# Varying an antibody against a Shewanella nuclease

The target is a nuclease from Shewanella: MSDAVWYLYMIRCRQGQLYTGITTDIARRFKEHQTGGAKAAKYLKGKGPLKLCYQEQVGNHSAALKREIVVKKLNKNAKLALIQSDAS

The starting antibody Fv, with each chain numbered sequentially (H: marks heavy, L: light, and target residues have no prefix), is: VH: EVQLVQSGAEVKKPGSSVKVSCKASGYTFTSYAISWVRQAPGQGLEWMGEIDPGTNEAYYAQKFQGRVTITADESTSTAYMELSSLRSEDTAVYYCARLLNRNPYVIDYWGQGTLVTVSS VL: NFMLTQPHSVSESPGKTVTISCTRSSGKIFYLSVQWYQQRPGSAPTTVIYRDDERPSGVPDRFSGSIDSSSNSASLTISGLKTEDEADYYCQSIDLVLRSIVFGGGTKLTVL

Folding the sequences together gives this model.
Amino acid sequence: MSDAVWYLYMIRCRQGQLYTGITTDIARRFKEHQTGGAKAAKYLKGKGPLKLCYQEQVGNHSAALKREIVVKKLNKNAKLALIQSDAS
Amino acid sequence: EVQLVQSGAEVKKPGSSVKVSCKASGYTFTSYAISWVRQAPGQGLEWMGEIDPGTNEAYYAQKFQGRVTITADESTSTAYMELSSLRSEDTAVYYCARLLNRNPYVIDYWGQGTLVTVSS
Amino acid sequence: NFMLTQPHSVSESPGKTVTISCTRSSGKIFYLSVQWYQQRPGSAPTTVIYRDDERPSGVPDRFSGSIDSSSNSASLTISGLKTEDEADYYCQSIDLVLRSIVFGGGTKLTVL
Repeated sequence: MSDAVWYLYMIRCRQGQLYTGITTDIARRFKEHQTGGAKAAKYLKGKGPLKLCYQEQVGNHSAALKREIVVKKLNKNAKLALIQSDAS
Repeated sequence: EVQLVQSGAEVKKPGSSVKVSCKASGYTFTSYAISWVRQAPGQGLEWMGEIDPGTNEAYYAQKFQGRVTITADESTSTAYMELSSLRSEDTAVYYCARLLNRNPYVIDYWGQGTLVTVSS
Repeated sequence: NFMLTQPHSVSESPGKTVTISCTRSSGKIFYLSVQWYQQRPGSAPTTVIYRDDERPSGVPDRFSGSIDSSSNSASLTISGLKTEDEADYYCQSIDLVLRSIVFGGGTKLTVL
């Protein structure tokens, strides 16, 4: 019996700012942000074009919330390092 | 170093099935998805599907839904692709390929390929 | 869903520069990463560009990638062409909704 699987993602804005979020559906959420309507994050409005530059599968909603807190506290260089790190 | 080593060439009759193996080494098997891509003689690359061996979840291209089964065995670090109800147009080289962890859908390593020939 | 369109073939002389295009039919090419694969005759493909313009370790810096948002296309540029660059080249992007990999039709590069 499975609950919805949650993902953490990052979006790069036009000026290089990094936005972190969590969702069960990255395709839907990214489209909502790109559209810029009521469902888009306020931080992202007017900062397009947006590029999806990071995603990771986390697990249940509680795990995703904890992971989001950790990633949001990273400074920009640490977020960029996370984006560039793919384990070999 | 990362290696993906596939099983040898096969000759099959129409209507039968084939199961190609892909043994991974040099990395943590459950940390990276494995994708399967085929290439008919003289043709381009065609994505068939993938498996995430950490969750054991497989995803399939619509064209192959119902005929392809992709599995993984963590204990042997081996992924498998089984294609059933073979036809002559299934003659192709079949590749396994590793997807990056943080950039899923980016291939960084390819297996050597397995030629499957379907003929009567 | 969408297609990635590449020229069927290109040719150029050793030492020269060639550019191979990859045009996305729907959706913005900029939003998701583009990869490039090289396949020499009789061999498995290898990755020469990922995430639009990054080179894996071991790929010479004469290989470069770029995105042109106005034409909705990606490009692979190979400068200082060598005879060993003669190969098929495939671009690749993502259908995020279908969670699937999409390849371009491939371009045969001939080095004369």

All structures and outcomes here are model predictions, untested by experiment.

## Round 1: H:Y27->Q and L:L96->F

What's the likely effect of H:Y27->Q with L:L96->F?

Result: Likely a loss in binding, so the starting design remains the current lead.

L:L96, in CDR-L3, rests against I26, A27 and L52, while H:Y27, in CDR-H1, only grazes S88. The variant cannot be placed reliably on the target. Phenylalanine may be too bulky for that hydrophobic patch, but either mutation could be responsible.

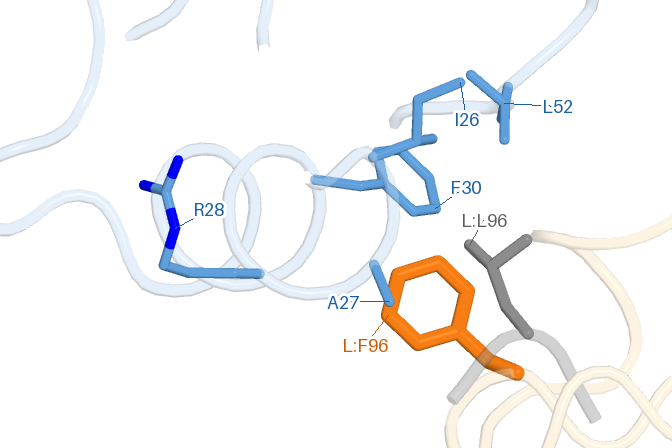
L:L96->F overlaid on the earlier pose near I26, A27 and L52, with the old side chain gray, the new one orange and target residues blue. Throughout, dashed lines are the polar contacts of just the one model drawn; a bond that most other predictions lack is treated as absent in the text.

## Round 2: H:G26->L and L:R99->F

Is the variant with H:G26->L and L:R99->F a tighter or a looser binder than the current lead?

Result: Looser, by prediction, and both mutations are dropped.

H:G26 in CDR-H1 brushes S88, and L:R99 in CDR-L3 brushes Y7. Such faint contacts do not explain the loss, and the variant's pose is uncertain. Replacing a flexible glycine or a charged arginine with a greasy residue might disturb the loops themselves.

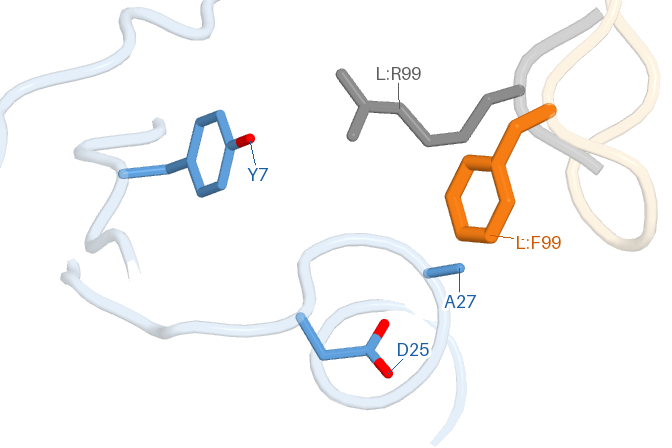
L:R99->F overlaid on the earlier pose near Y7, D25 and A27.

## Round 3: H:N103->Y

Does the H:N103->Y variant retain less affinity than the current lead?

Result: Yes, it is predicted to retain less, so asparagine stays.

This CDR-H3 residue sits just within reach of C53, I83 and D86. With tyrosine, no dependable binding geometry emerges. Perhaps a space that accepts a small amide cannot hold an aromatic ring.

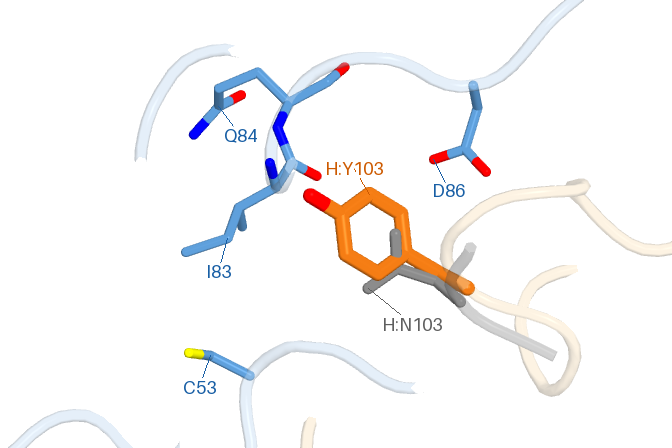
H:N103->Y overlaid on the earlier pose near C53, I83 and D86.

## Round 4: H:R102->N

If the current lead acquires H:R102->N, which way does binding move?

Result: Downward, most likely, and arginine is kept.

From CDR-H3, H:R102 lies against Y54 and D86, hydrogen-bonds to Y54 and forms a salt bridge with E56, while its backbone bonds to D86. The variant has no trustworthy pose, but a short, neutral asparagine presumably cannot span the same network.

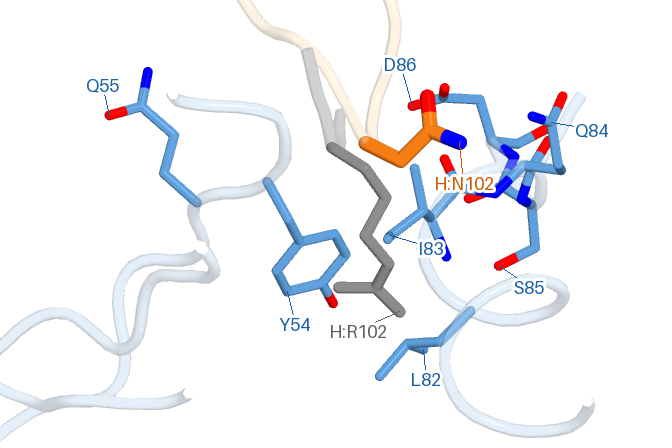
H:R102->N overlaid on the earlier pose near Y54, Q55 and D86.

## Round 5: L:Y31->S

Up, down or flat: where does binding go after L:Y31->S?

Result: Up, in the prediction, making this variant the current lead.

The CDR-L1 tyrosine leans on the target's helix residues F30 and Q34. Serine keeps the F30 contact and the backbone-to-backbone hydrogen bond with L52, and adds a hydrogen bond to Q34. A hydroxyl held close to the main chain seems to suit that glutamine better than a large ring does.

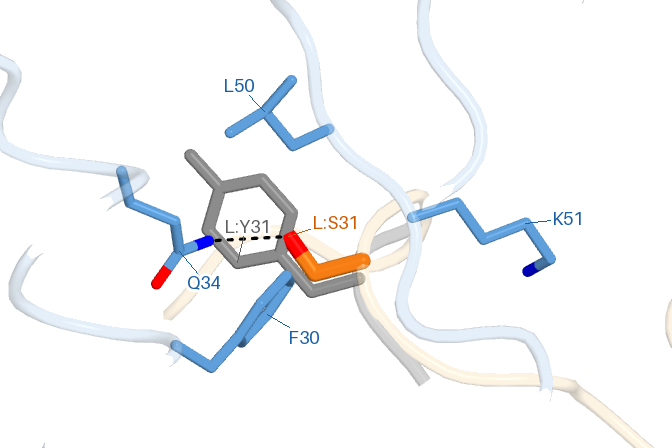
L:Y31->S beside target residues F30, Q34, L50 and K51.

## Round 6: L:K28->N

Would you expect L:K28->N to help the antibody engage the target?

Result: Yes, it is expected to help, and it joins the current lead.

The CDR-L1 lysine has no lasting target contact, whereas asparagine lightly touches P49. Elsewhere, H:R102 gains a main-chain hydrogen bond with the backbone of Q55. The benefit may therefore be indirect, arising from how the antibody settles.

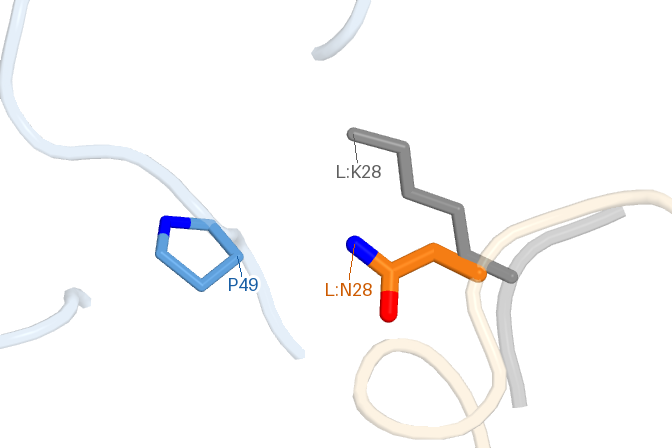
L:K28->N beside P49.

## Round 7: L:P56->F

What's the likely effect of L:P56->F?

Result: Likely no real change in binding, so proline stays.

Neither residue at this CDR-L2 position touches the target consistently. The added hydrophobic surface probably has nothing to bury itself against.

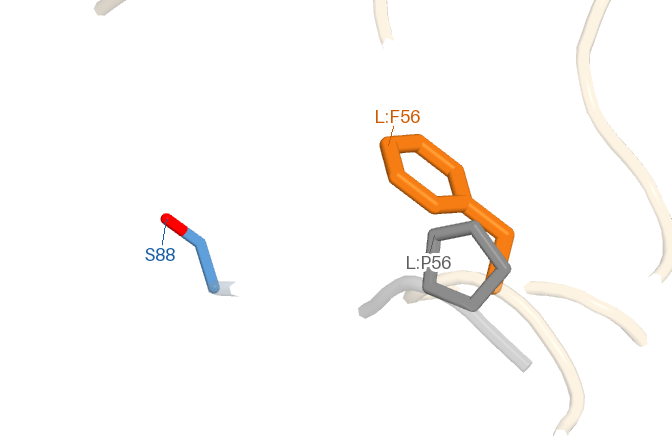
L:P56->F shown with S88.

## Round 8: H:R102->W and L:R51->K

Do H:R102->W and L:R51->K make a tighter or a looser binder than the current lead?

Result: Far looser, as modelled, and neither is kept.

In the current lead, H:R102 hydrogen-bonds to Y54 and S85, and through its backbone to Q55 and D86. L:R51, in CDR-L2, only skims I83 and Q84. The variant finds no convincing pose. Tryptophan would remove a positive charge near the target's R67, but probably sacrifices arginine's side-chain bonds. The lysine may also share the blame.

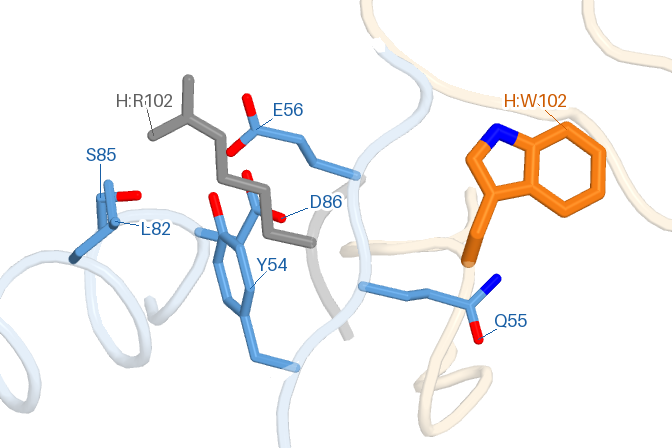
H:R102->W overlaid on the earlier pose near Y54, Q55, S85 and D86.

## Round 9: H:P104->Y

Does the H:P104->Y variant retain less affinity than the current lead?

Result: No, its computed affinity is about the same, and the current lead stands.

The CDR-H3 proline sits against Q55 on a target strand. Tyrosine instead contacts C53 and I83 and hydrogen-bonds to the C53 backbone. However, the pose shifts, and H:R102 loses its packing with Y54 and its bonds to Q55 and S85. Gains and losses appear to cancel.

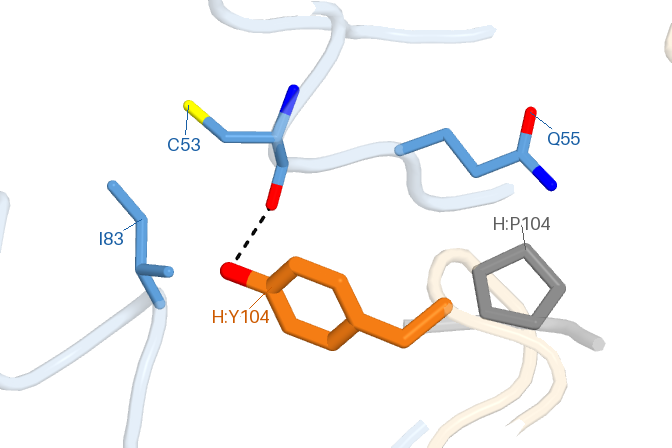
H:P104->Y beside C53, Q55 and I83.

## Round 10: H:N101->Y

If the current lead takes on H:N101->Y, which way does binding move?

Result: Probably nowhere; the prediction is flat, and the mutation is left out.

Both residues at this CDR-H3 position hydrogen-bond to D86 through the backbone, which may be why the swap matters so little.

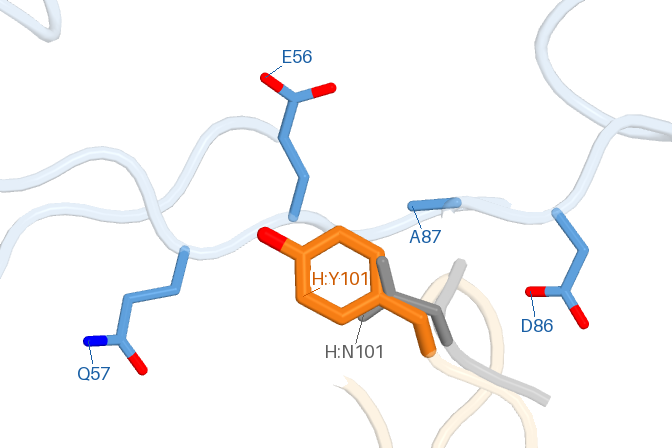
H:N101->Y beside E56, Q57, D86 and A87.

## Round 11: H:N101->R and L:L32->M

Is binding up, down or flat after H:N101->R and L:L32->M?

Result: Up, as computed, and both enter the current lead.

H:R101 keeps the backbone bond to D86, and L:M32 in CDR-L1 nestles against L52 as leucine does, so the contacts leave the gain unexplained. Arginine might complement nearby acidic residues, or flexible methionine might fit more snugly, but neither is tried alone.

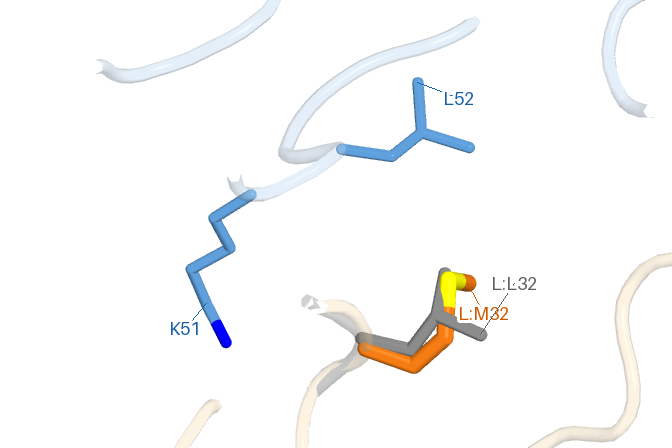
L:L32->M beside K51 and L52.

## Round 12: L:F30->V and L:Y50->K

Would you expect L:F30->V with L:Y50->K to help engagement?

Result: Yes, the pair is predicted to help, and both are carried forward.

In CDR-L1, L:F30 covers P49, L50 and K51 and makes a backbone hydrogen bond to K51; valine retains only the P49 contact. In the framework, L:Y50 merely grazes A87, while lysine forms a salt bridge with D86. Meanwhile, H:R101 and H:R102 lose their backbone bonds to D86, and L:S31 loses a bond to the backbone of the target's L50. The new charge pair plausibly outweighs these losses, though the credit cannot be divided between the mutations.

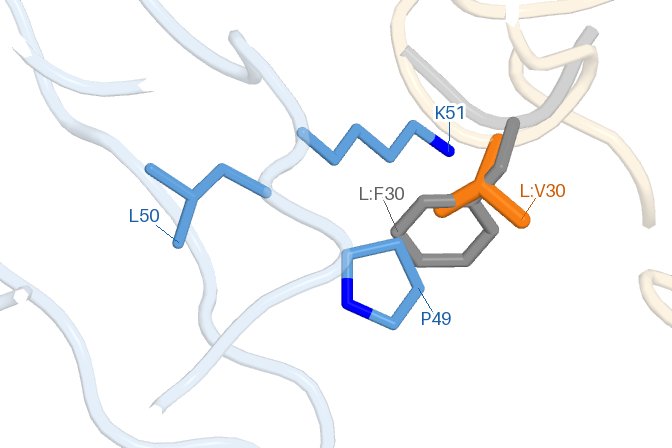
L:F30->V beside target residues P49, L50 and K51.

## Round 13: H:P104->K

What's the likely effect of H:P104->K?

Result: A predicted loss in binding, so proline remains.

Lysine gives up proline's contact with Q55 and finds no stable partner. Since tyrosine is tolerated here while making contacts of its own, lost packing seems a better explanation than lost proline rigidity alone.

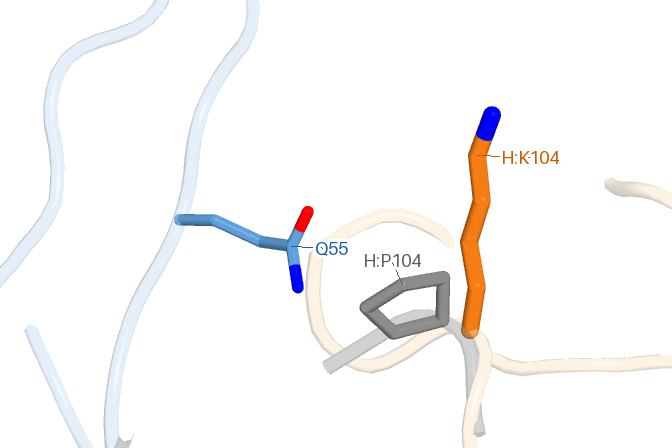
H:P104->K shown with Q55.

## Round 14: L:N28->W

Is the L:N28->W variant a tighter or a looser binder than the current lead?

Result: Neither; modelled affinity roughly matches, and asparagine stays.

A glancing contact with P49 gives way to one with Q34. Packing is added elsewhere, by H:Y32 with D86, H:R102 with E56 and L:L96 with I26, yet it brings no clear advantage. The contacts do not reveal why.

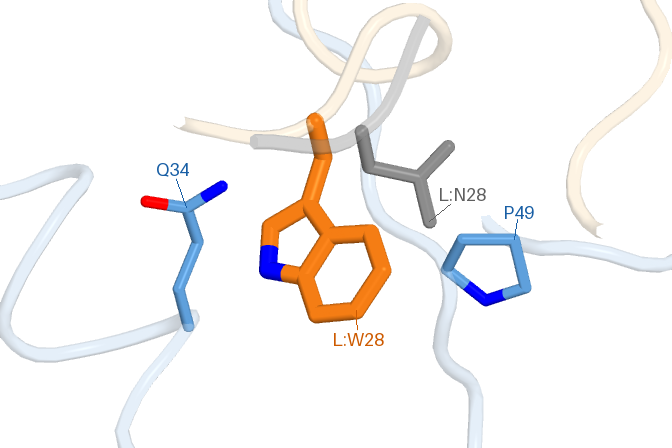
L:N28->W beside Q34 and P49.

## Round 15: L:D52->E and L:E54->Y

Does the variant with L:D52->E and L:E54->Y retain less affinity than the current lead?

Result: Yes, its predicted affinity is lower, and both are set aside.

Both positions lie in CDR-L2. L:E52 preserves aspartate's salt bridge with K51, while L:Y54 loses glutamate's faint touch on Q84. These small changes hardly account for the drop. The longer acid may bridge less comfortably, or removing a negative charge may unsettle the loop.

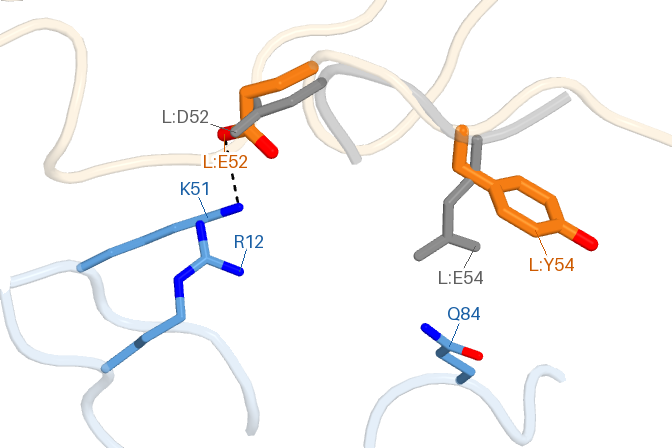
L:D52->E and L:E54->Y shown with R12, K51 and Q84.

## Round 16: H:T55->I and L:R51->K

If the current lead acquires H:T55->I and L:R51->K, which way does binding move?

Result: Downward, in the prediction, so neither is adopted.

In CDR-H2, threonine and isoleucine alike just reach Q57. L:R51, however, now presses against Q84 and forms a salt bridge with D86, whereas lysine only brushes I83 and Q84. Losing arginine's reach and broad charged tip is the likelier cause, although the paired mutation prevents certainty.

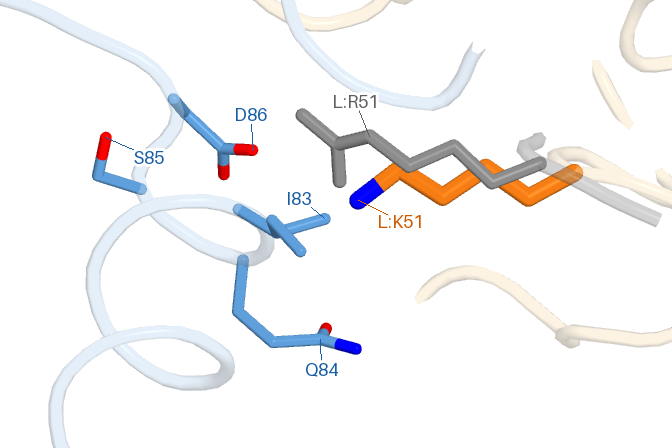
L:R51->K beside I83, Q84, S85 and D86.

## The resulting design

The best design of the series comes from round 12 and carries H:N101->R, L:K28->N, L:F30->V, L:Y31->S, L:L32->M and L:Y50->K. It is predicted to bind far better than the start, with a confidently modelled interface.

Its sequence is: VH: EVQLVQSGAEVKKPGSSVKVSCKASGYTFTSYAISWVRQAPGQGLEWMGEIDPGTNEAYYAQKFQGRVTITADESTSTAYMELSSLRSEDTAVYYCARLLRRNPYVIDYWGQGTLVTVSS VL: NFMLTQPHSVSESPGKTVTISCTRSSGNIVSMSVQWYQQRPGSAPTTVIKRDDERPSGVPDRFSGSIDSSSNSASLTISGLKTEDEADYYCQSIDLVLRSIVFGGGTKLTVL

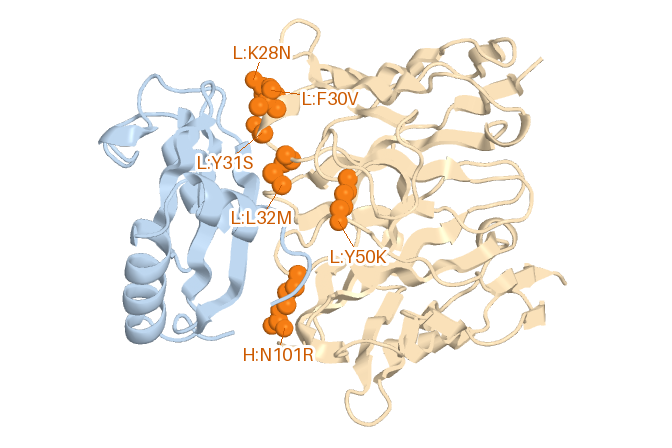
The final complex, with the target pale blue, the antibody pale orange and side chains that differ from the start as orange spheres.

## What this target wants

The predictions favor positive charge around D86 in the target's terminal loop, supplied by L:K50 and L:R51, with H:Y32 and H:L100 alongside. At the strand bearing Y54 and Q55, they favor a long, hydrogen-bonding arginine at H:102 and a residue that packs at H:104, either proline or tyrosine.

Around the target's A27, F30, P49 and L52, the preferred design uses nonaromatic hydrophobic side chains: L:V30, L:M32 and L:L96. Small, polar L:S31 serves Q34, acidic L:D52 pairs with K51, and neutral residues fare better than lysine at L:28.

The predictions argue against asparagine at H:102, tyrosine at H:103 and lysine at H:104. Less certainly, because they come paired with other mutations, they also discourage tryptophan at H:102, phenylalanine at L:96 and lysine at L:51. Adding aromatic bulk where the side chain has little to touch brings no predicted gain.